# Minibinder substitutions at the surface of holo-[acyl-carrier-protein] synthase

## The covered surface

The binder covers a helical patch and neighboring strands of holo-[acyl-carrier-protein] synthase from Nevskiales, a surface of hydrophobic side chains bordered by charged ones. All structures and binding effects here are model predictions, not experimental findings.

Target sequence: MIRRRSGAYSAGSRVAGVVASAPAAALYGVGVDLLQISRLADVQARHPERFARRLLHPLEMQRLESLREAQRDPVNFLAKCFAVKEAFVKALGTGFRGIAHDEVGWVRGALGKPELVFSPKVEAVLRARGIGARHVSITDEIDFVCVVVTLERC

Starting binder: DRDRDRDRDDRDEDDEDDDEDLNPFMRGLFDPEEWLEHFPEMVEIFIKVLKRALKTGNPADIRKAIIIAIVLIFELADFIQYVKANQ

The two are predicted to dock like this:
Amino acid sequence: MIRRRSGAYSAGSRVAGVVASAPAAALYGVGVDLLQISRLADVQARHPERFARRLLHPLEMQRLESLREAQRDPVNFLAKCFAVKEAFVKALGTGFRGIAHDEVGWVRGALGKPELVFSPKVEAVLRARGIGARHVSITDEIDFVCVVVTLERC
Amino acid sequence: DRDRDRDRDDRDEDDEDDDEDLNPFMRGLFDPEEWLEHFPEMVEIFIKVLKRALKTGNPADIRKAIIIAIVLIFELADFIQYVKANQ
Repeated sequence: MIRRRSGAYSAGSRVAGVVASAPAAALYGVGVDLLQISRLADVQARHPERFARRLLHPLEMQRLESLREAQRDPVNFLAKCFAVKEAFVKALGTGFRGIAHDEVGWVRGALGKPELVFSPKVEAVLRARGIGARHVSITDEIDFVCVVVTLERC
Repeated sequence: DRDRDRDRDDRDEDDEDDDEDLNPFMRGLFDPEEWLEHFPEMVEIFIKVLKRALKTGNPADIRKAIIIAIVLIFELADFIQYVKANQ
């Protein structure tokens, strides 16, 4: 049940409810993913073009192209992309039923903070489910990636 | 096309064979066979991080080991929940 904040600072007379008050952000879901980068490297080696096409949101594909232009190994980036999509669909609770991997992605915001991006179809799904704020945290080490996604109710 | 006329636009039998190998991996945790192959890899990550923490004893390595243990619990809970929901 929602606990009430103190009403002392609010001009609003709090209603009888201390129940699920509207100001308390409710968590819709949490998803995590832990992935050895070598597992992704093996799949990428077997399907070098098709894997990226199946996996990447258009904005992630642009980033892959930039890595290739800079002659940088893309495997760590691809692992982050895969783990983000896994964590997201776990947080949503549906898996990839009706949602393709390339419809979910991530970009870096102005301060380098990772931010989720979605196709118009997935945005509509999120709205229909009453999901507002969406957060992602990406941590990688030399040989693994760990991602957390949280989804808040509106 | 950057380097050659790939048959990316046209699918053929070779593409379908590649998709058969790729499709289970793309489903990840929502394919029980892929998850059961993936979970030991997650445990290997934990064991590696735990061994480093035992070797060094420093607070940062210990915190990382604890965080990964918590992540494993979430991964397992998610999988059990998925399996139950699809029975």

Binder helix 1 lies against the target's helices, while helices 2 and 3 reach its strands. Each candidate is compared with the template, the best design so far. Substitutions always refer to the binder.

## The strands and the adjoining helical patch

The first candidate carries p.Glu16Asp and p.Ile68Met, and the predicted effect is strongly positive. In helix 1, Asp16 gains a salt bridge to target Arg54. In helix 3, Met68 only grazes target Thr139, Glu141 and Cys146, whereas isoleucine rested against Leu34 and Phe144. The pose shifts, and neither substitution can be credited alone. This becomes the template.

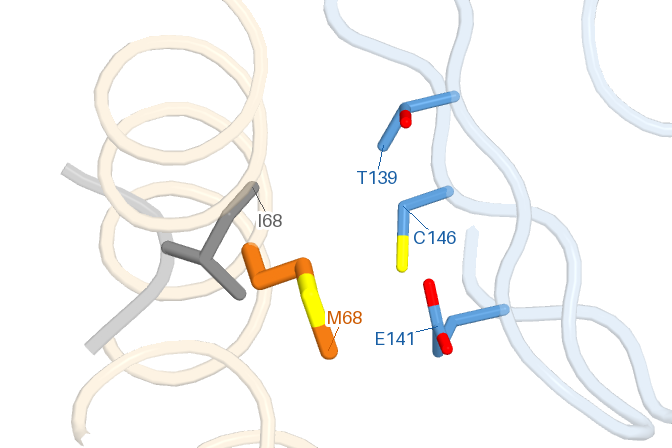
p.Ile68Met near target Thr139, Glu141 and Cys146, with the old binder overlaid on the new pose (old side chain gray, new orange, target residues blue). In every panel, a dashed line is a polar contact in that particular model; some don't hold up in repeat predictions, and the text doesn't count them.

Combining p.Phe25Lys, p.Lys64Thr and p.Glu75Gln has a strongly negative predicted effect. No reliable binding arrangement emerges. Phe25 in helix 1 lay among target Leu40, Val43, Phe51 and Phe82, probably a poor setting for a charge. Helix 3 also gives up the Lys64 side chain that paired with target Glu141.

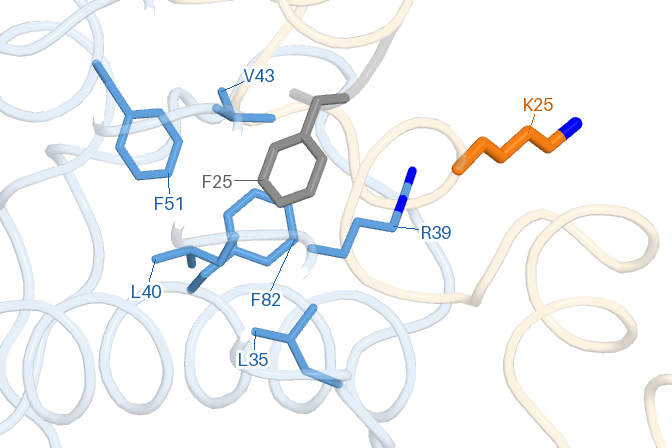
p.Phe25Lys overlaid on the template pose, among target Leu40, Val43, Phe51 and Phe82.

For p.Arg11Trp with p.Lys64Asn, the predicted effect is strongly negative. The placement becomes uncertain. Arg11 in helix 1 had no stable contact, so suspicion falls on position 64, where neutral asparagine cannot form a salt bridge with target Glu141.

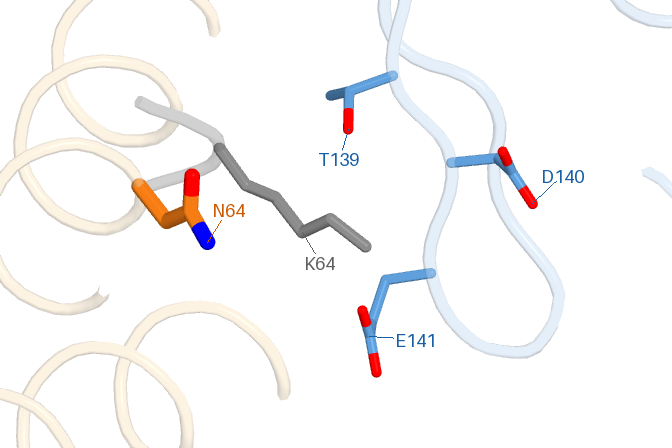
p.Lys64Asn overlaid on the template pose, beside target Thr139, Asp140 and Glu141.

Together, p.Leu22Gln, p.Glu34Gln and p.Phe74Met give a large negative predicted effect. Polar Gln22 in helix 1 loses leucine's contacts with target His47 and Phe51, a plausible cost. In helix 2, position 34 trades its salt bridge to target Arg39 for a hydrogen bond. Met74 in helix 3 still covers target Val30 and Val32.

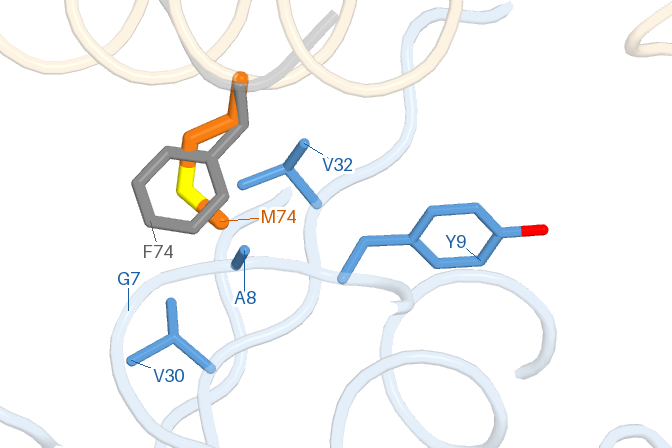
p.Phe74Met with target Val30 and Val32.

The next candidate has p.Met26Tyr, p.His38Ser and p.Ile67Tyr; its predicted effect is strongly negative. The complex cannot be modelled with confidence. Bulky tyrosines may crowd target Phe51 and His101 (helix 1) or Ser137 and Thr139 (helix 3), while small Ser38 in helix 2 may leave target Phe144 uncovered.

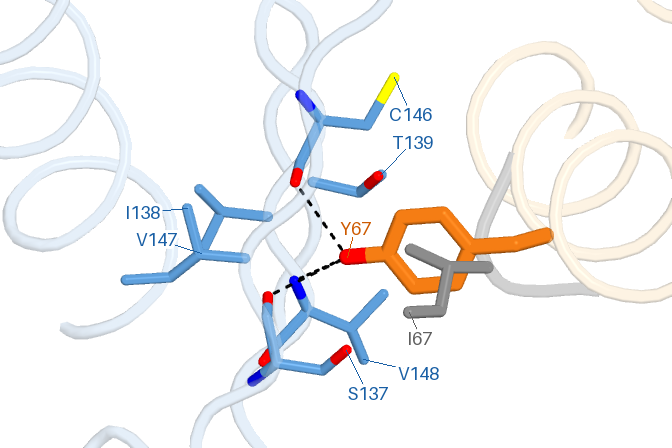
p.Ile67Tyr beside target Ser137 and Thr139.

With p.Leu22Asn, p.Glu41Ser and p.Phe74Glu, the predicted effect is strongly negative. The binder finds no dependable position. Polar or charged groups replace the hydrophobic partners of target Phe51, Val30 and Val32, probably an unfavorable exchange. Serine also shortens the helix 2 side chain that reached target Phe144.

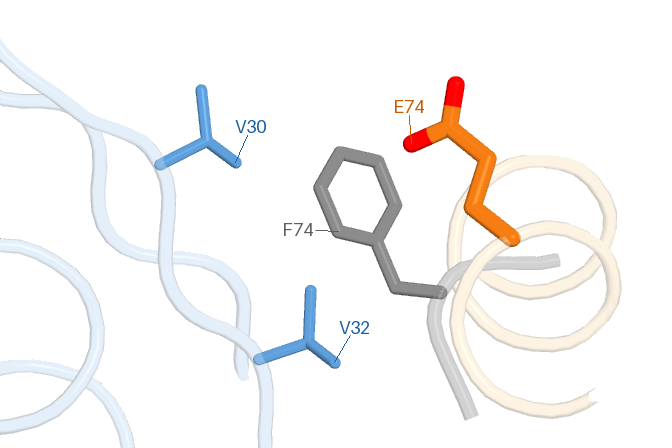
p.Phe74Glu overlaid on the template pose, with target Val30 and Val32.

Introducing p.Asp17Glu, p.Asp21Glu and p.His38Ile has a positive predicted effect. Ile38 gives up a hydrogen bond to target Gln36 but stays against it and Phe144, whose ring may suit a nonpolar neighbor. In helix 1, position 17 remains unengaged, while Glu21 loses the salt bridge to target Arg46 and lies against His47. All three substitutions enter the template.

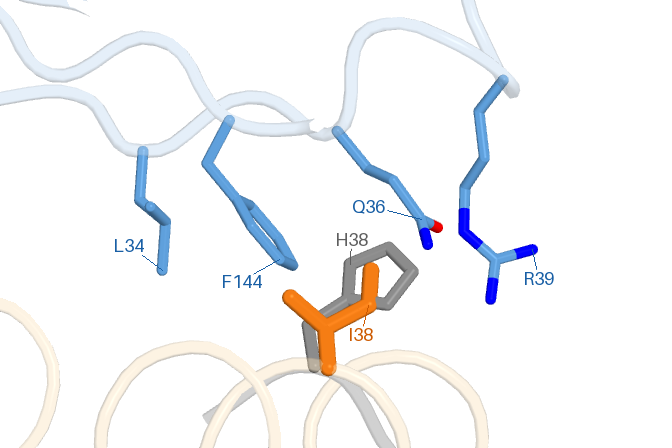
p.His38Ile near target Leu34, Gln36, Arg39 and Phe144.

## Around target Phe51 and His101

For p.Met26Leu, p.Glu41Gln and p.Phe79Ile, the predicted effect is negative. Met26 reached target Phe51, Arg54, Leu55 and His101; Leu26 meets Phe82 instead. Gln41 still touches target Phe144, and position 79 in helix 3 stays out of contact. These changes do not single out a cause.

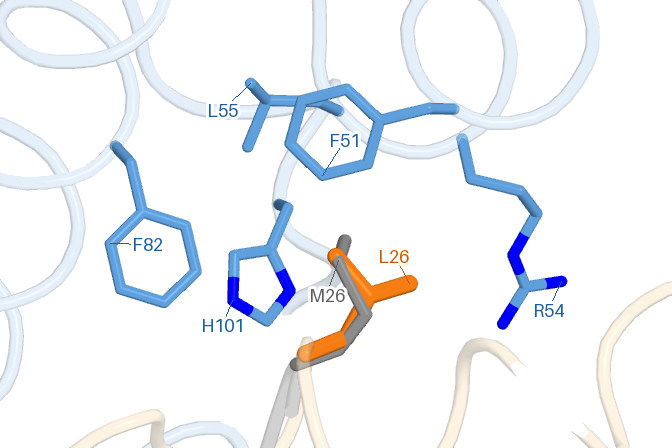
p.Met26Leu with target Phe51, Arg54, Leu55, Phe82 and His101.

When p.Met26Leu is joined by p.Glu37Lys and p.Met42Ala, the predicted effect is positive. Here Leu26 retains target Arg54 and His101. In helix 2, Lys37 makes no stable contact, and Ala42 keeps target Leu34 and Phe144 while binder Met68 takes over Cys146. The smaller alanine may make room for that methionine, and leucine's outcome appears to depend on the accompanying substitutions. This candidate becomes the template.

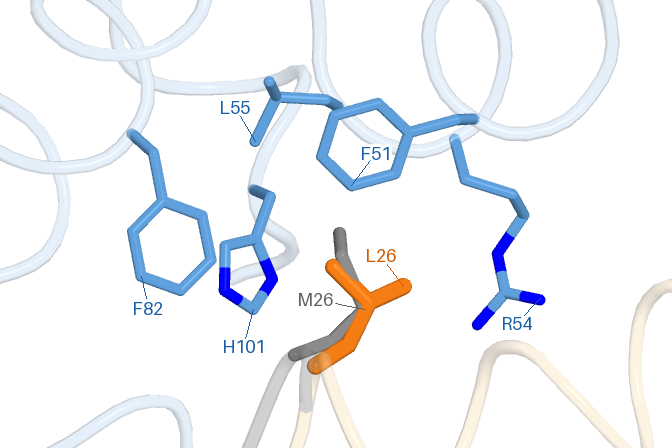
p.Met26Leu among target Phe51, Arg54, Leu55, Phe82 and His101.

A candidate with p.Phe25Leu, p.Val49Asp and p.Arg63Ala shows a strongly negative predicted effect. The pose shifts, and Leu25 keeps only target Val43 among phenylalanine's partners. Asp49 in helix 2 puts a negative charge where valine touched target Glu141, suggesting repulsion. Ala63 in helix 3 loses faint contacts with target Ser137 and Ile138.

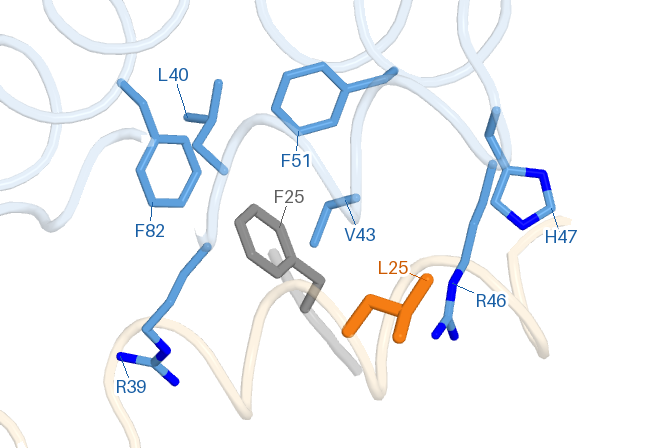
p.Phe25Leu with target Leu40, Val43, Phe51 and Phe82.

## Target Leu34 and the surrounding charges

The pair p.Phe39Trp and p.Ala60Glu has a roughly neutral predicted effect, so the template stands. Either ring at position 39 in helix 2 merely brushes target Leu34, and position 60 in helix 3 has no steady partner.

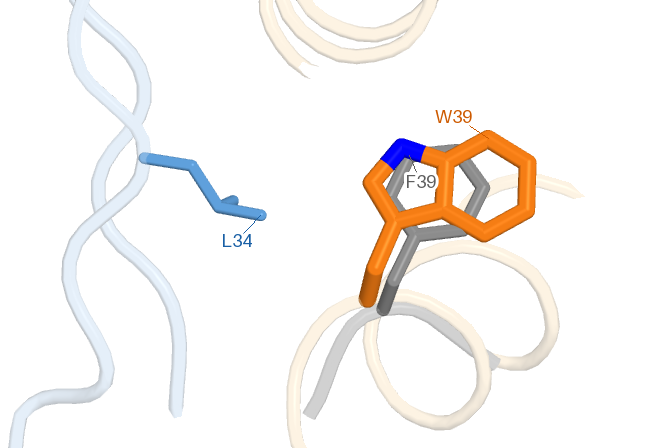
p.Phe39Trp near target Leu34.

With p.Phe25Leu and p.Glu34Asp, the predicted effect is about neutral, and neither is kept. In a shifted pose, Leu25 meets target Val43 and Arg46, while Asp34 preserves the salt bridge to Arg39. Leucine can thus be tolerated, which points toward Asp49 as the earlier liability without proving it.

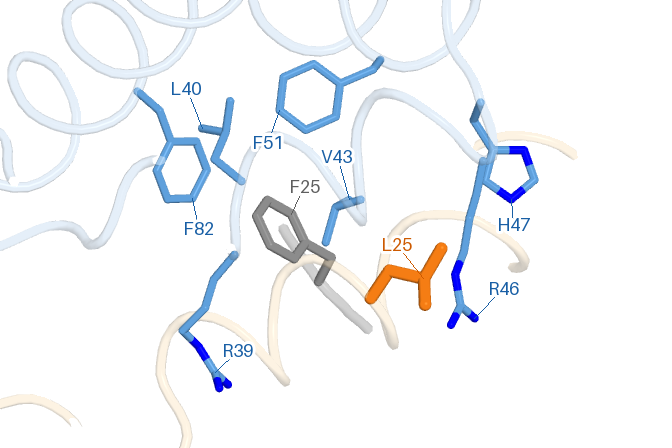
p.Phe25Leu near target Val43, Arg46 and Phe51.

The predicted effect of p.Asp1Leu, p.Arg63His and p.Asp78Phe is essentially neutral. The N-terminal residue and position 78 in helix 3 engage nothing before or after, and His63 forfeits only glancing contacts with target Ser137 and Ile138. The template is unchanged.

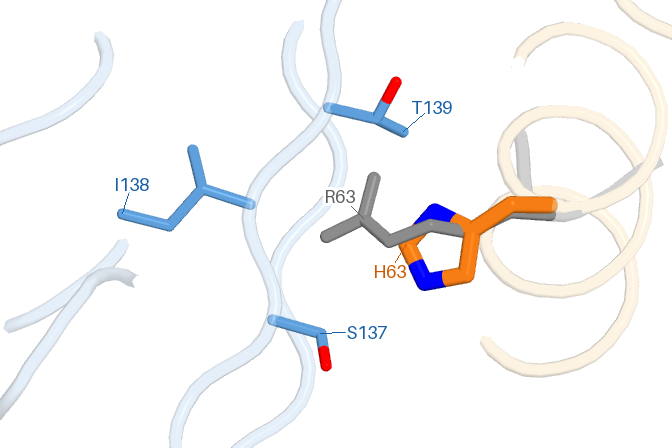
p.Arg63His beside target Ser137, Ile138 and Thr139.

Making p.Asp18Lys, p.Arg63Glu and p.Asp78Glu together is about neutral in predicted effect. Lys18 in helix 1 still lies against target His47 and Arg50, but a like-charge pairing replaces the salt bridge to Arg50. Glu78 gains a salt bridge to target Lys90, possibly compensating, and Glu63 makes no stable contact. None is retained.

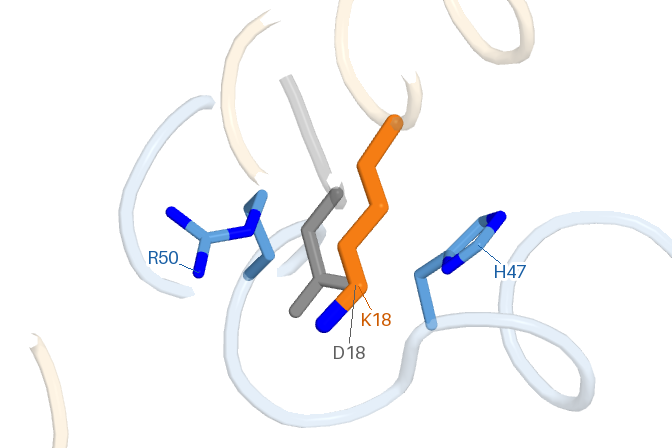
p.Asp18Lys with target His47 and Arg50.

## Packing against target His101, Phe144 and Val148

For p.Leu26Met, p.Ile38Gln and p.Ile45Val, the predicted effect is roughly neutral, leaving the template in place. Met26 regains target Phe51, Leu55 and a backbone hydrogen bond to His101, while Gln38 moves from target Phe144 to Gln36. Val45 in helix 2 keeps isoleucine's partners, target Glu141, Ile142 and Phe144. Gains and losses may cancel.

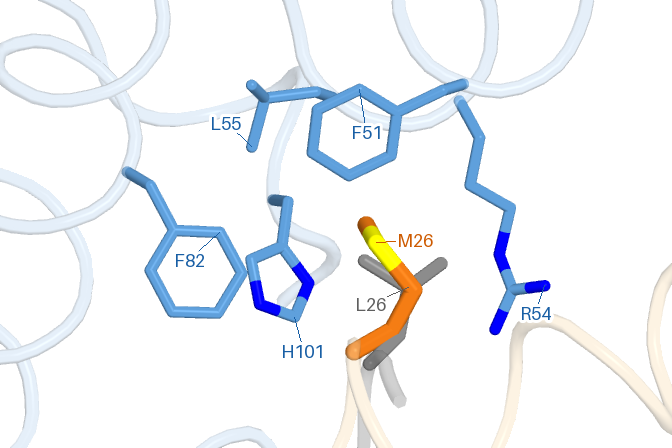
p.Leu26Met with target Phe51, Arg54, Leu55, Phe82 and His101.

A near-neutral predicted effect follows p.Arg11Ile and p.Ile70Met, which are not carried forward. Position 11 remains unengaged, and Met70 in helix 3 offers target Val148 a nonpolar contact much as isoleucine did.

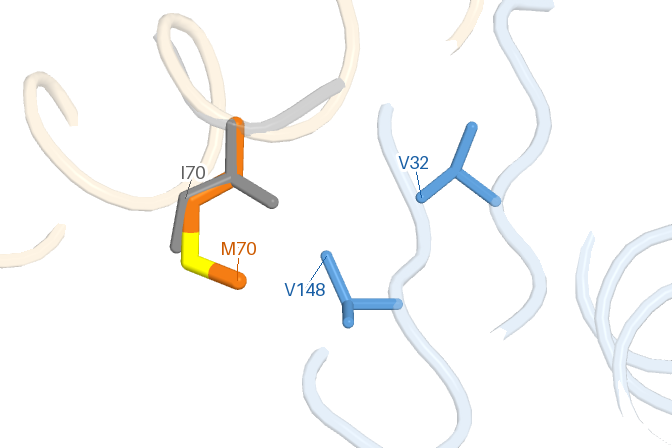
p.Ile70Met near target Val32 and Val148.

With p.Leu26Ile, p.Glu34Arg and p.Leu72Asn, the predicted effect is strongly negative. The binder can no longer be placed reliably. Arg34 probably repels target Arg39, the former partner of Glu34. Branched Ile26 may fit poorly by target His101, and Asn72 makes a helix 3 position that skimmed target Leu34 polar.

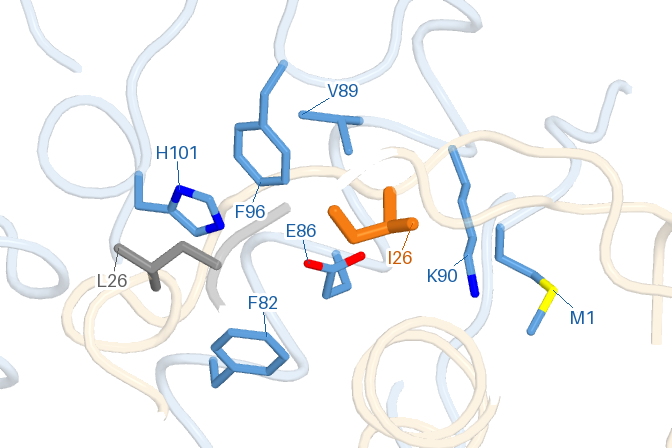
p.Leu26Ile overlaid on the template pose, with target Phe82, Glu86, Lys90 and His101.

## The interface as a whole

The best design carries p.Glu16Asp, p.Asp17Glu, p.Asp21Glu, p.Met26Leu, p.Glu37Lys, p.His38Ile, p.Met42Ala and p.Ile68Met. Its predicted effect relative to the start is strongly positive, and its interface is modelled with confidence.

Final binder: DRDRDRDRDDRDEDDDEDDEELNPFLRGLFDPEEWLKIFPEAVEIFIKVLKRALKTGNPADIRKAIIMAIVLIFELADFIQYVKANQ

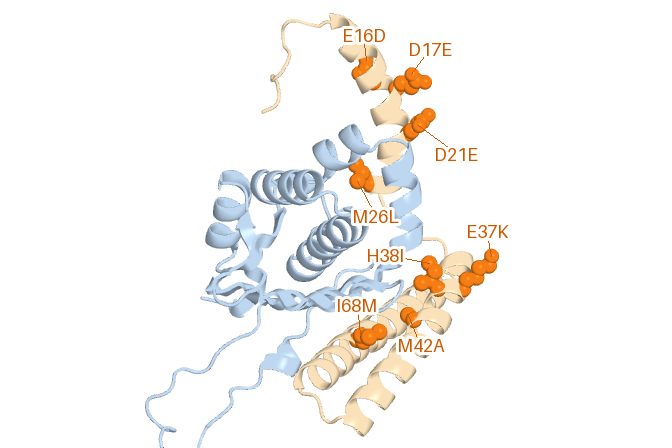
The final complex, with the target pale blue, the binder pale orange and side chains that differ from the start as orange spheres.

The predictions favor hydrophobic binder side chains over the target's helical patch: Leu22, Phe or Leu at 25, and Leu or Met at 26. Over the strands, they favor Ile38, Ala42 and Ile or Val at 45 near target Phe144, with nonpolar residues at 67, 68, 70, 71 and 74 along helix 3. Among charges, they favor an acid at binder position 34 facing target Arg39, and Lys64 facing target Glu141. Binder positions 1, 11, 60, 63 and 78 appear permissive.

The predictions disfavor polar residues at binder position 22, charges at 25, 49 or 74, arginine at 34, tyrosine at 26 or 67, and loss of Lys64. These preferences are inferences, since every candidate combines substitutions.